# Fitting a nanobody to a pyrophosphatase

This site on pyrophosphatase poses a mixed chemical problem: aromatic and aliphatic side chains lie among charged ones, across helices and a connecting loop. A binder has to cover the oily patches while accommodating their polar neighbours. All structures and outcomes here are computational estimates, and none has been measured.

Target sequence: MSEIEDGVAAVSDIYARRFEIERDSGWYLAKLTEELGELTAADLKCAGKGRPNGKSAENLKRALADEAADLFAHLLLFCRDREIDLQEAVRDKWLSYLSAAEQAD

Starting nanobody: EVQLVESGGGVVQPGGSLRLSCAASGFFFGLSPLYWYRQAAGIERELIASITNSGRTYYVDSVKGRFTISRDNSENTMYLQMNSLRAEDTGLYYCAALKFGPSALIDEDYNYWGQGTLVTVSS

Numbering runs sequentially along each chain, without an antibody scheme. Every swap is in the nanobody, and each variant is ranked against the template, the best design so far.

## 1. Leu105Trp

Leu105 in CDR3 rests on target Ile14 and Tyr15, and its backbone hydrogen-bonds to Arg18. Does Leu105Trp undermine what the template does well?

Prediction: Yes, it undermines it, and the template stays. No reliable pose emerges, but the indole may be too bulky for leucine's place.

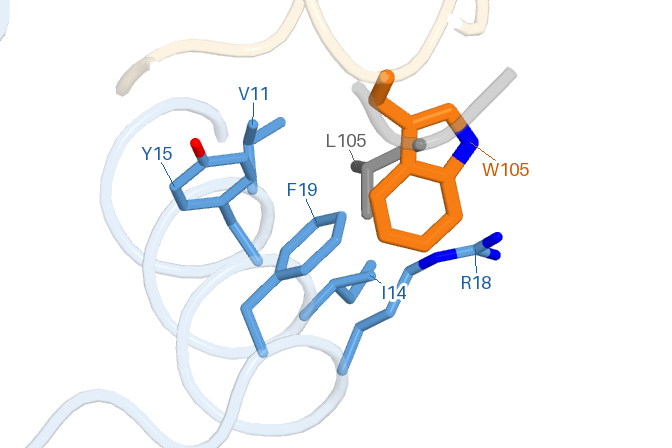
Leu105Trp near target Ile14, Tyr15 and Arg18, with the old side chain gray, the new one orange and target residues blue. Throughout, dashed lines are the polar contacts of just the one model drawn; the description keeps to bonds found in a majority of the models.

## 2. Asn53Asp

Asn53 in CDR2 lies against target Glu22 and hydrogen-bonds to its backbone. Is Asn53Asp a gain or a loss for binding?

Prediction: Seemingly a large loss, with no dependable pose. Aspartate lacks the amide's hydrogen-bond donor, which probably matters here, and its charge may add repulsion from Glu22.

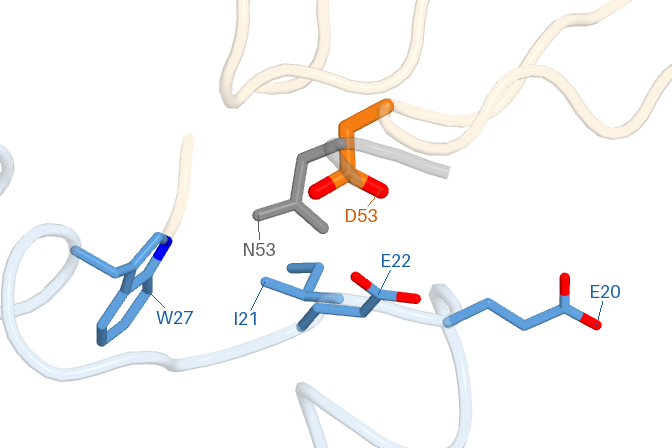
Asn53Asp beside target Glu20, Ile21 and Glu22.

## 3. Phe28Tyr, Leu98Met and Phe100Glu

Phe28 in CDR1 covers target Ala30, Thr33 and Glu34. In CDR3, Leu98 meets target Tyr15, Phe19 and Ile21, while Phe100 meets target Tyr15, Trp27, Lys31 and His74. Good or bad for binding: Phe28Tyr, Leu98Met and Phe100Glu together?

Prediction: Very bad, and the binder's placement becomes uncertain. Burying glutamate among aromatic rings could be costly, though no single swap can be blamed.

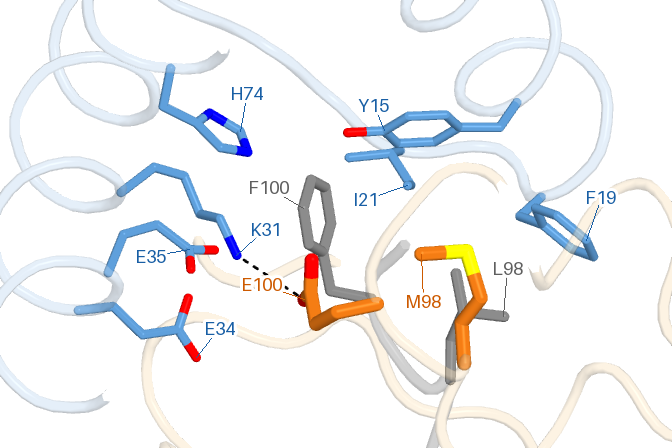
Phe100Glu and Leu98Met among target Tyr15, Phe19, Ile21, Lys31 and His74.

## 4. Leu98Pro

Leu98 sits on the oily patch formed by target Tyr15, Phe19 and Ile21. With Leu98Pro, is binding tightened or loosened?

Prediction: Greatly loosened, by the look of it, with no trustworthy pose. Proline probably cannot reproduce leucine's fit and may distort the base of CDR3.

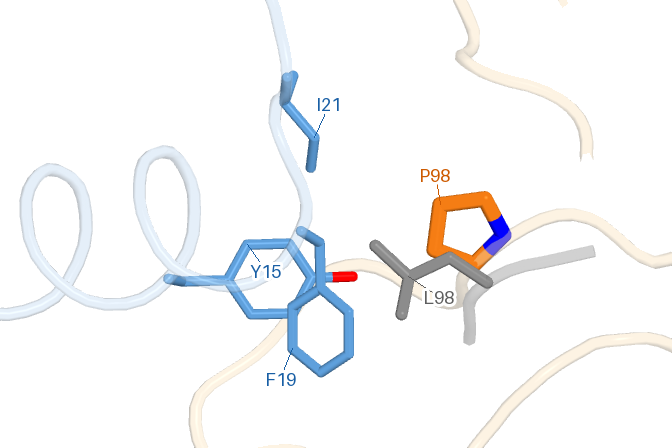
Leu98Pro facing target Tyr15, Phe19 and Ile21.

## 5. Leu31Phe, Pro102Phe and Leu105Gln

Leu31 in CDR1 touches target Trp27, Ala30 and Lys31. In CDR3, Pro102 grazes target Val11, and Leu105 covers target Ile14 and Tyr15. Do Leu31Phe, Pro102Phe and Leu105Gln undermine the template?

Prediction: Yes, severely, and no clear pose remains. Crowding by the new rings or loss of nonpolar packing at position 105 could contribute, but their effects cannot be separated.

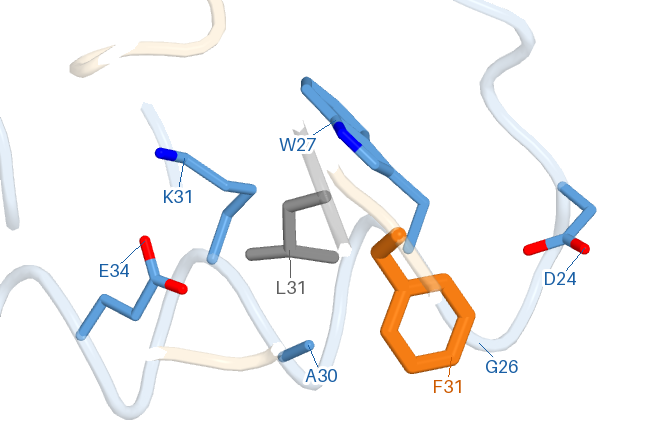
Leu31Phe near target Trp27, Ala30 and Lys31.

## 6. Arg56Gly, Leu98Pro and Glu108Asp

Arg56 in CDR2 forms a salt bridge with target Glu22, Leu98 occupies the oily patch, and Glu108 in CDR3 has no lasting target contact. Are Arg56Gly, Leu98Pro and Glu108Asp a gain or a loss?

Prediction: Seemingly a heavy loss, with the pose unresolved. Leu98Pro is very damaging alone, so this says little about the other swaps.

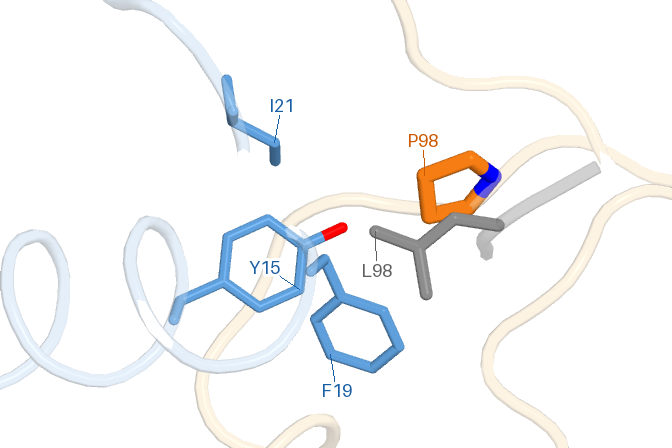
Leu98Pro with target Tyr15, Phe19 and Ile21.

## 7. Arg56Met, Leu98Ser and Gly101Val

Arg56 pairs with target Glu22, Leu98 covers the oily patch, and Gly101 in CDR3 makes a backbone hydrogen bond to target Tyr15. Good or bad: Arg56Met, Leu98Ser and Gly101Val?

Prediction: Very bad, without a convincing pose. The lost charge, the small polar serine and a less flexible backbone are all plausible causes.

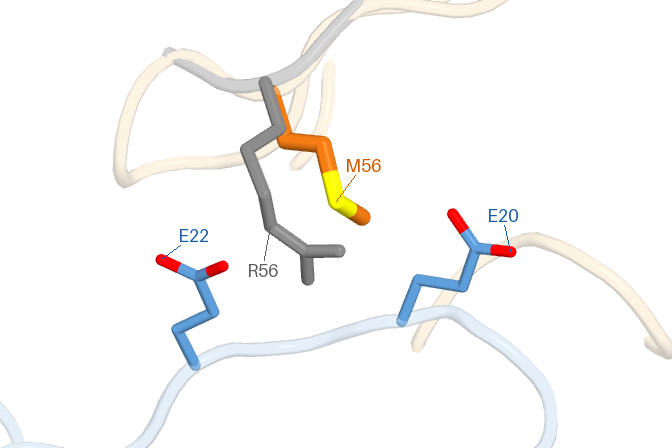
Arg56Met near target Glu20 and Glu22, with the variant laid onto the earlier design's pose.

## 8. Leu98Trp

The template is still the starting design, with Leu98 against target Tyr15, Phe19 and Ile21. With Leu98Trp, is binding tightened or loosened?

Prediction: Much loosened, it appears, and the binder cannot be placed reliably. Since tryptophan and proline both fare poorly, this position probably depends on shape as well as oiliness.

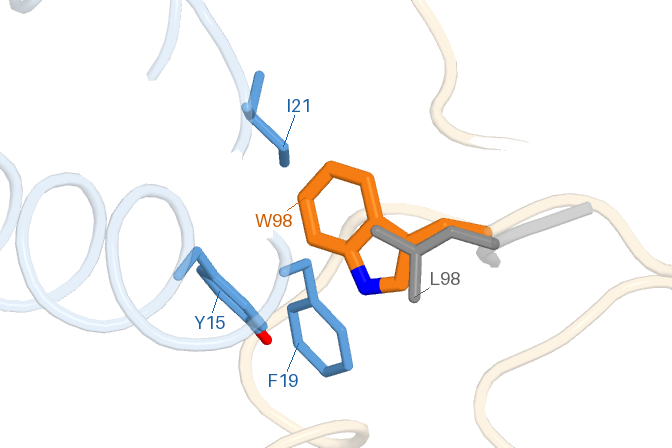
Leu98Trp beside target Tyr15, Phe19 and Ile21.

## 9. Ala104Val

Ala104 in CDR3 touches target Tyr15 and Phe19. Does Ala104Val undermine the template?

Prediction: No, it keeps pace, but it is not carried forward. Valine meets the same rings, suggesting there is room for its extra methyl groups but little reward.

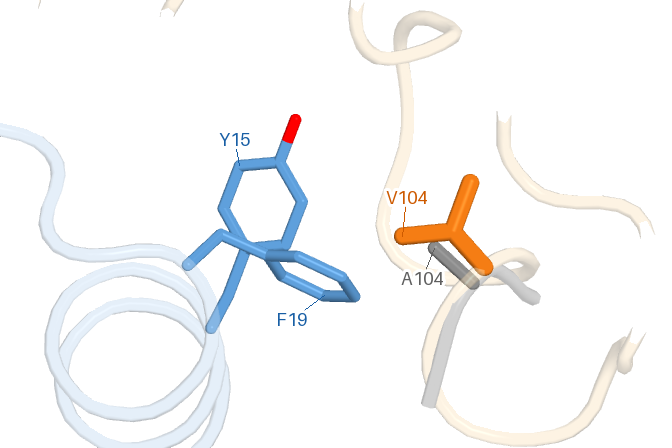
Ala104Val next to target Tyr15 and Phe19.

## 10. Asn53Thr

Asn53 hydrogen-bonds to the backbone of Glu22 in the target's loop. Is Asn53Thr a gain or a loss?

Prediction: Seemingly a loss, with no settled pose. Threonine is neutral, so repulsion cannot explain both swaps at this position. The reach and hydrogen-bonding geometry of asparagine likely matter.

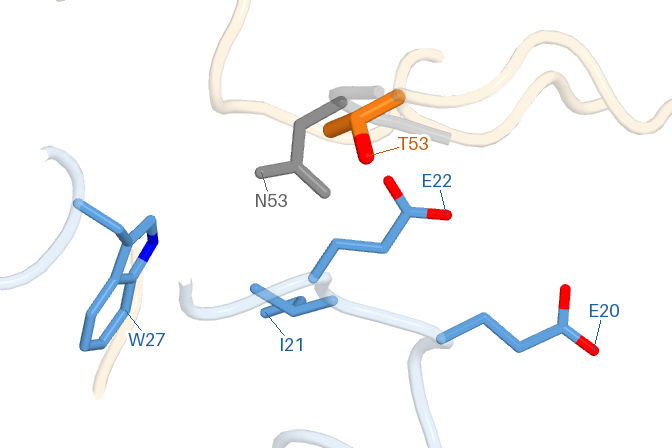
Asn53Thr near target Glu20, Ile21 and Glu22.

## 11. Phe100Ile

Phe100 lies against target Tyr15, Trp27, Lys31 and His74. Good or bad for binding: Phe100Ile?

Prediction: Good, and this variant becomes the template. Isoleucine keeps target Tyr15 and Trp27 and trades Lys31 and His74 for Ile21. Binder Leu31 gains a backbone hydrogen bond to target Trp27, while binder Leu98 and Lys99 let go of target Tyr15. A compact, nonpolar side chain may nest better in this hydrophobic cluster.

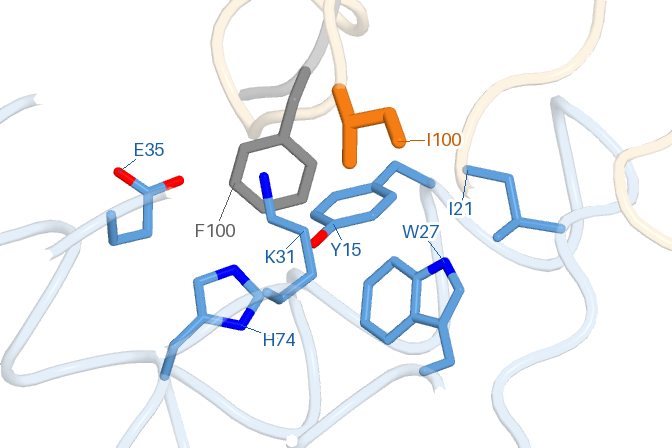
Phe100Ile among target Tyr15, Ile21, Trp27, Lys31 and His74.

## 12. Phe29Ile, Ser103Arg and Ile106Val

Phe29 in CDR1, like Ser103 and Ile106 in CDR3, makes no consistent target contact. With Phe29Ile, Ser103Arg and Ile106Val, is binding tightened or loosened?

Prediction: Tightened, by the look of it, and all three join the template. None of the new residues holds the target steadily either. Elsewhere, binder Phe27 and Pro102 settle against target Glu34 and Val11 respectively, and binder Ser54 loses its hydrogen bond to target Glu22. The contacts do not clearly explain the gain, and no single swap earns the credit.

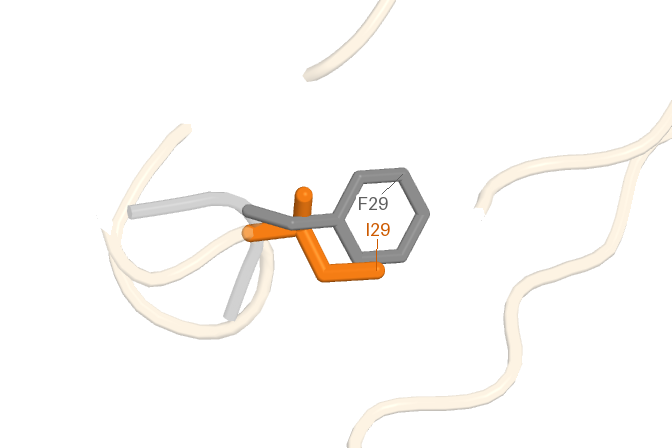
Phe29Ile, with no target residue near enough to draw.

## 13. Pro102Gly

Pro102 now rests on target Val11. Does Pro102Gly undermine the template?

Prediction: Yes, badly, so proline stays. Glycine only brushes Val11. Binder Phe28 loses its backbone hydrogen bond to target Glu34, and binder Ala104 and Leu105 lose packing on target Phe19 and Arg18 respectively. New contacts with target Tyr15 and Arg18 do not compensate. Proline probably braces the loop as well as supplying nonpolar surface.

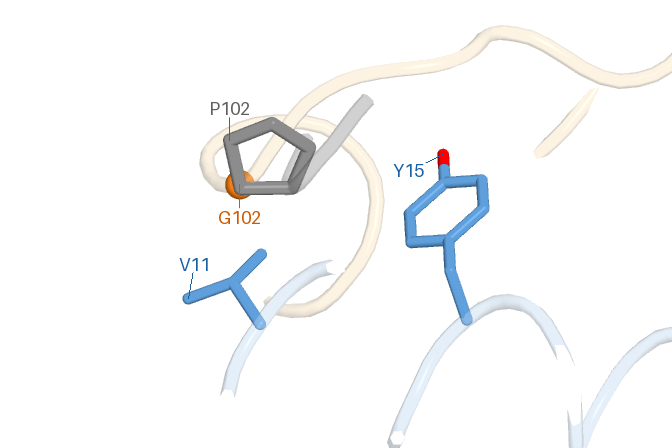
Pro102Gly near target Val11 and Tyr15.

## 14. Gly101Lys

In this template, Gly101 only skims target Tyr15. Is Gly101Lys a gain or a loss?

Prediction: Seemingly a gain, and it is carried forward. Lysine forms salt bridges with target Glu35, Glu38, Glu67 and Asp70. Binder Tyr112 gains a hydrogen bond to target Glu38, while binder Phe27 leaves target Glu34. The likely benefit is a long, positive side chain reaching an acidic cluster that glycine cannot engage.

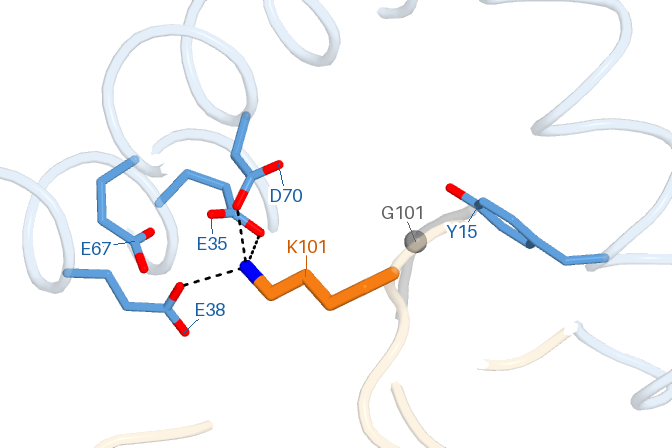
Gly101Lys with target Tyr15, Glu35, Glu38, Glu67 and Asp70.

## 15. Leu31Asp

Leu31 lies along target Trp27, Ala30, Lys31 and Glu34, with a backbone hydrogen bond to Trp27. Good or bad: Leu31Asp?

Prediction: Very bad, so leucine stays. Aspartate keeps only the Trp27 contacts and sits near the like charge of target Asp24. Binder Phe28 loses its hold on target Thr33 and Glu34, although other residues gain contacts with Glu34 and Glu38. Repulsion and lost packing probably act together.

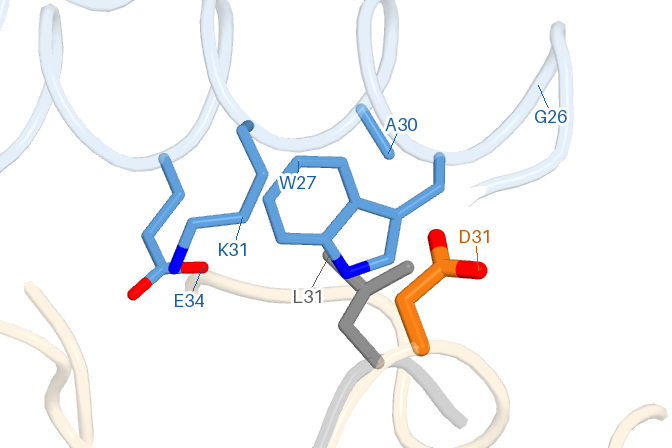
Leu31Asp beside target Trp27, Ala30, Lys31 and Glu34.

## 16. Leu105Tyr

Leu105 nestles against target Ile14, Tyr15 and Arg18, its backbone bonded to Arg18. With Leu105Tyr, is binding tightened or loosened?

Prediction: Sharply loosened, it seems, and the swap is dropped. Tyrosine finds no stable contact, and binder Ala104 loses target Phe19. New contacts, including backbone hydrogen bonds from binder Lys99 and Lys101 to target Tyr15, do not make up for it. As with tryptophan, a large ring apparently fits poorly here.

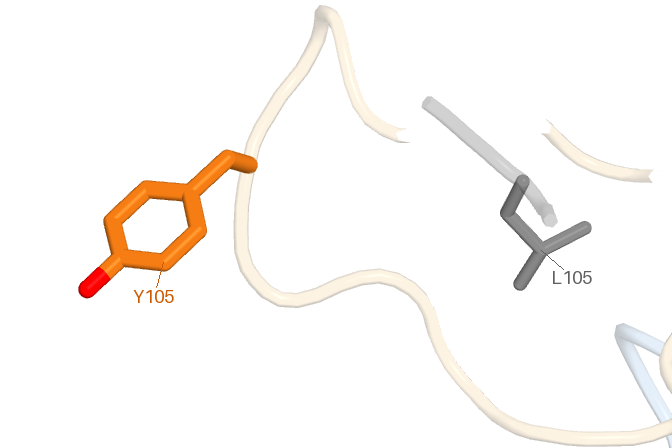
Leu105Tyr, with the old binder laid onto the new pose and no target residue near enough to draw.

## What this target wants

The best design carries Phe29Ile, Phe100Ile, Gly101Lys, Ser103Arg and Ile106Val. It ranks far above the start in predicted binding, and its interface is modelled with confidence.

Final nanobody: EVQLVESGGGVVQPGGSLRLSCAASGFFIGLSPLYWYRQAAGIERELIASITNSGRTYYVDSVKGRFTISRDNSENTMYLQMNSLRAEDTGLYYCAALKIKPRALVDEDYNYWGQGTLVTVSS

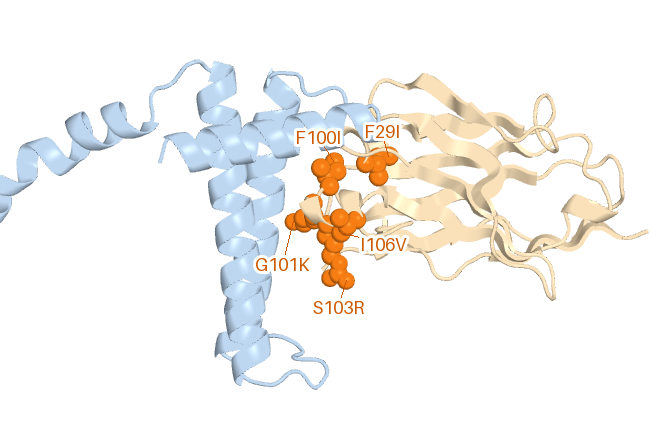
The final complex, with the target pale blue, the binder pale orange and side chains that differ from the start as orange spheres.

The predictions favor medium-sized aliphatic side chains at binder positions 98, 100 and 105, which together cover target Ile14, Tyr15, Phe19, Ile21 and Trp27. They also favor proline at 102 against target Val11, and lysine at 101 in the acidic cluster. In CDR1, Phe28 and Leu31 supply nonpolar packing along the target helix from Trp27 to Glu34. CDR2 meets the target's loop with polar groups: Asn53 bonds to the backbone of target Glu22, while Arg56 and Tyr58 engage target Glu20 in the final model. Binder position 104 accepts alanine or valine.

The predictions disfavor large rings at binder positions 98 and 105, proline at 98, glycine at 102, aspartate at 31, and either aspartate or threonine in place of the amide at 53.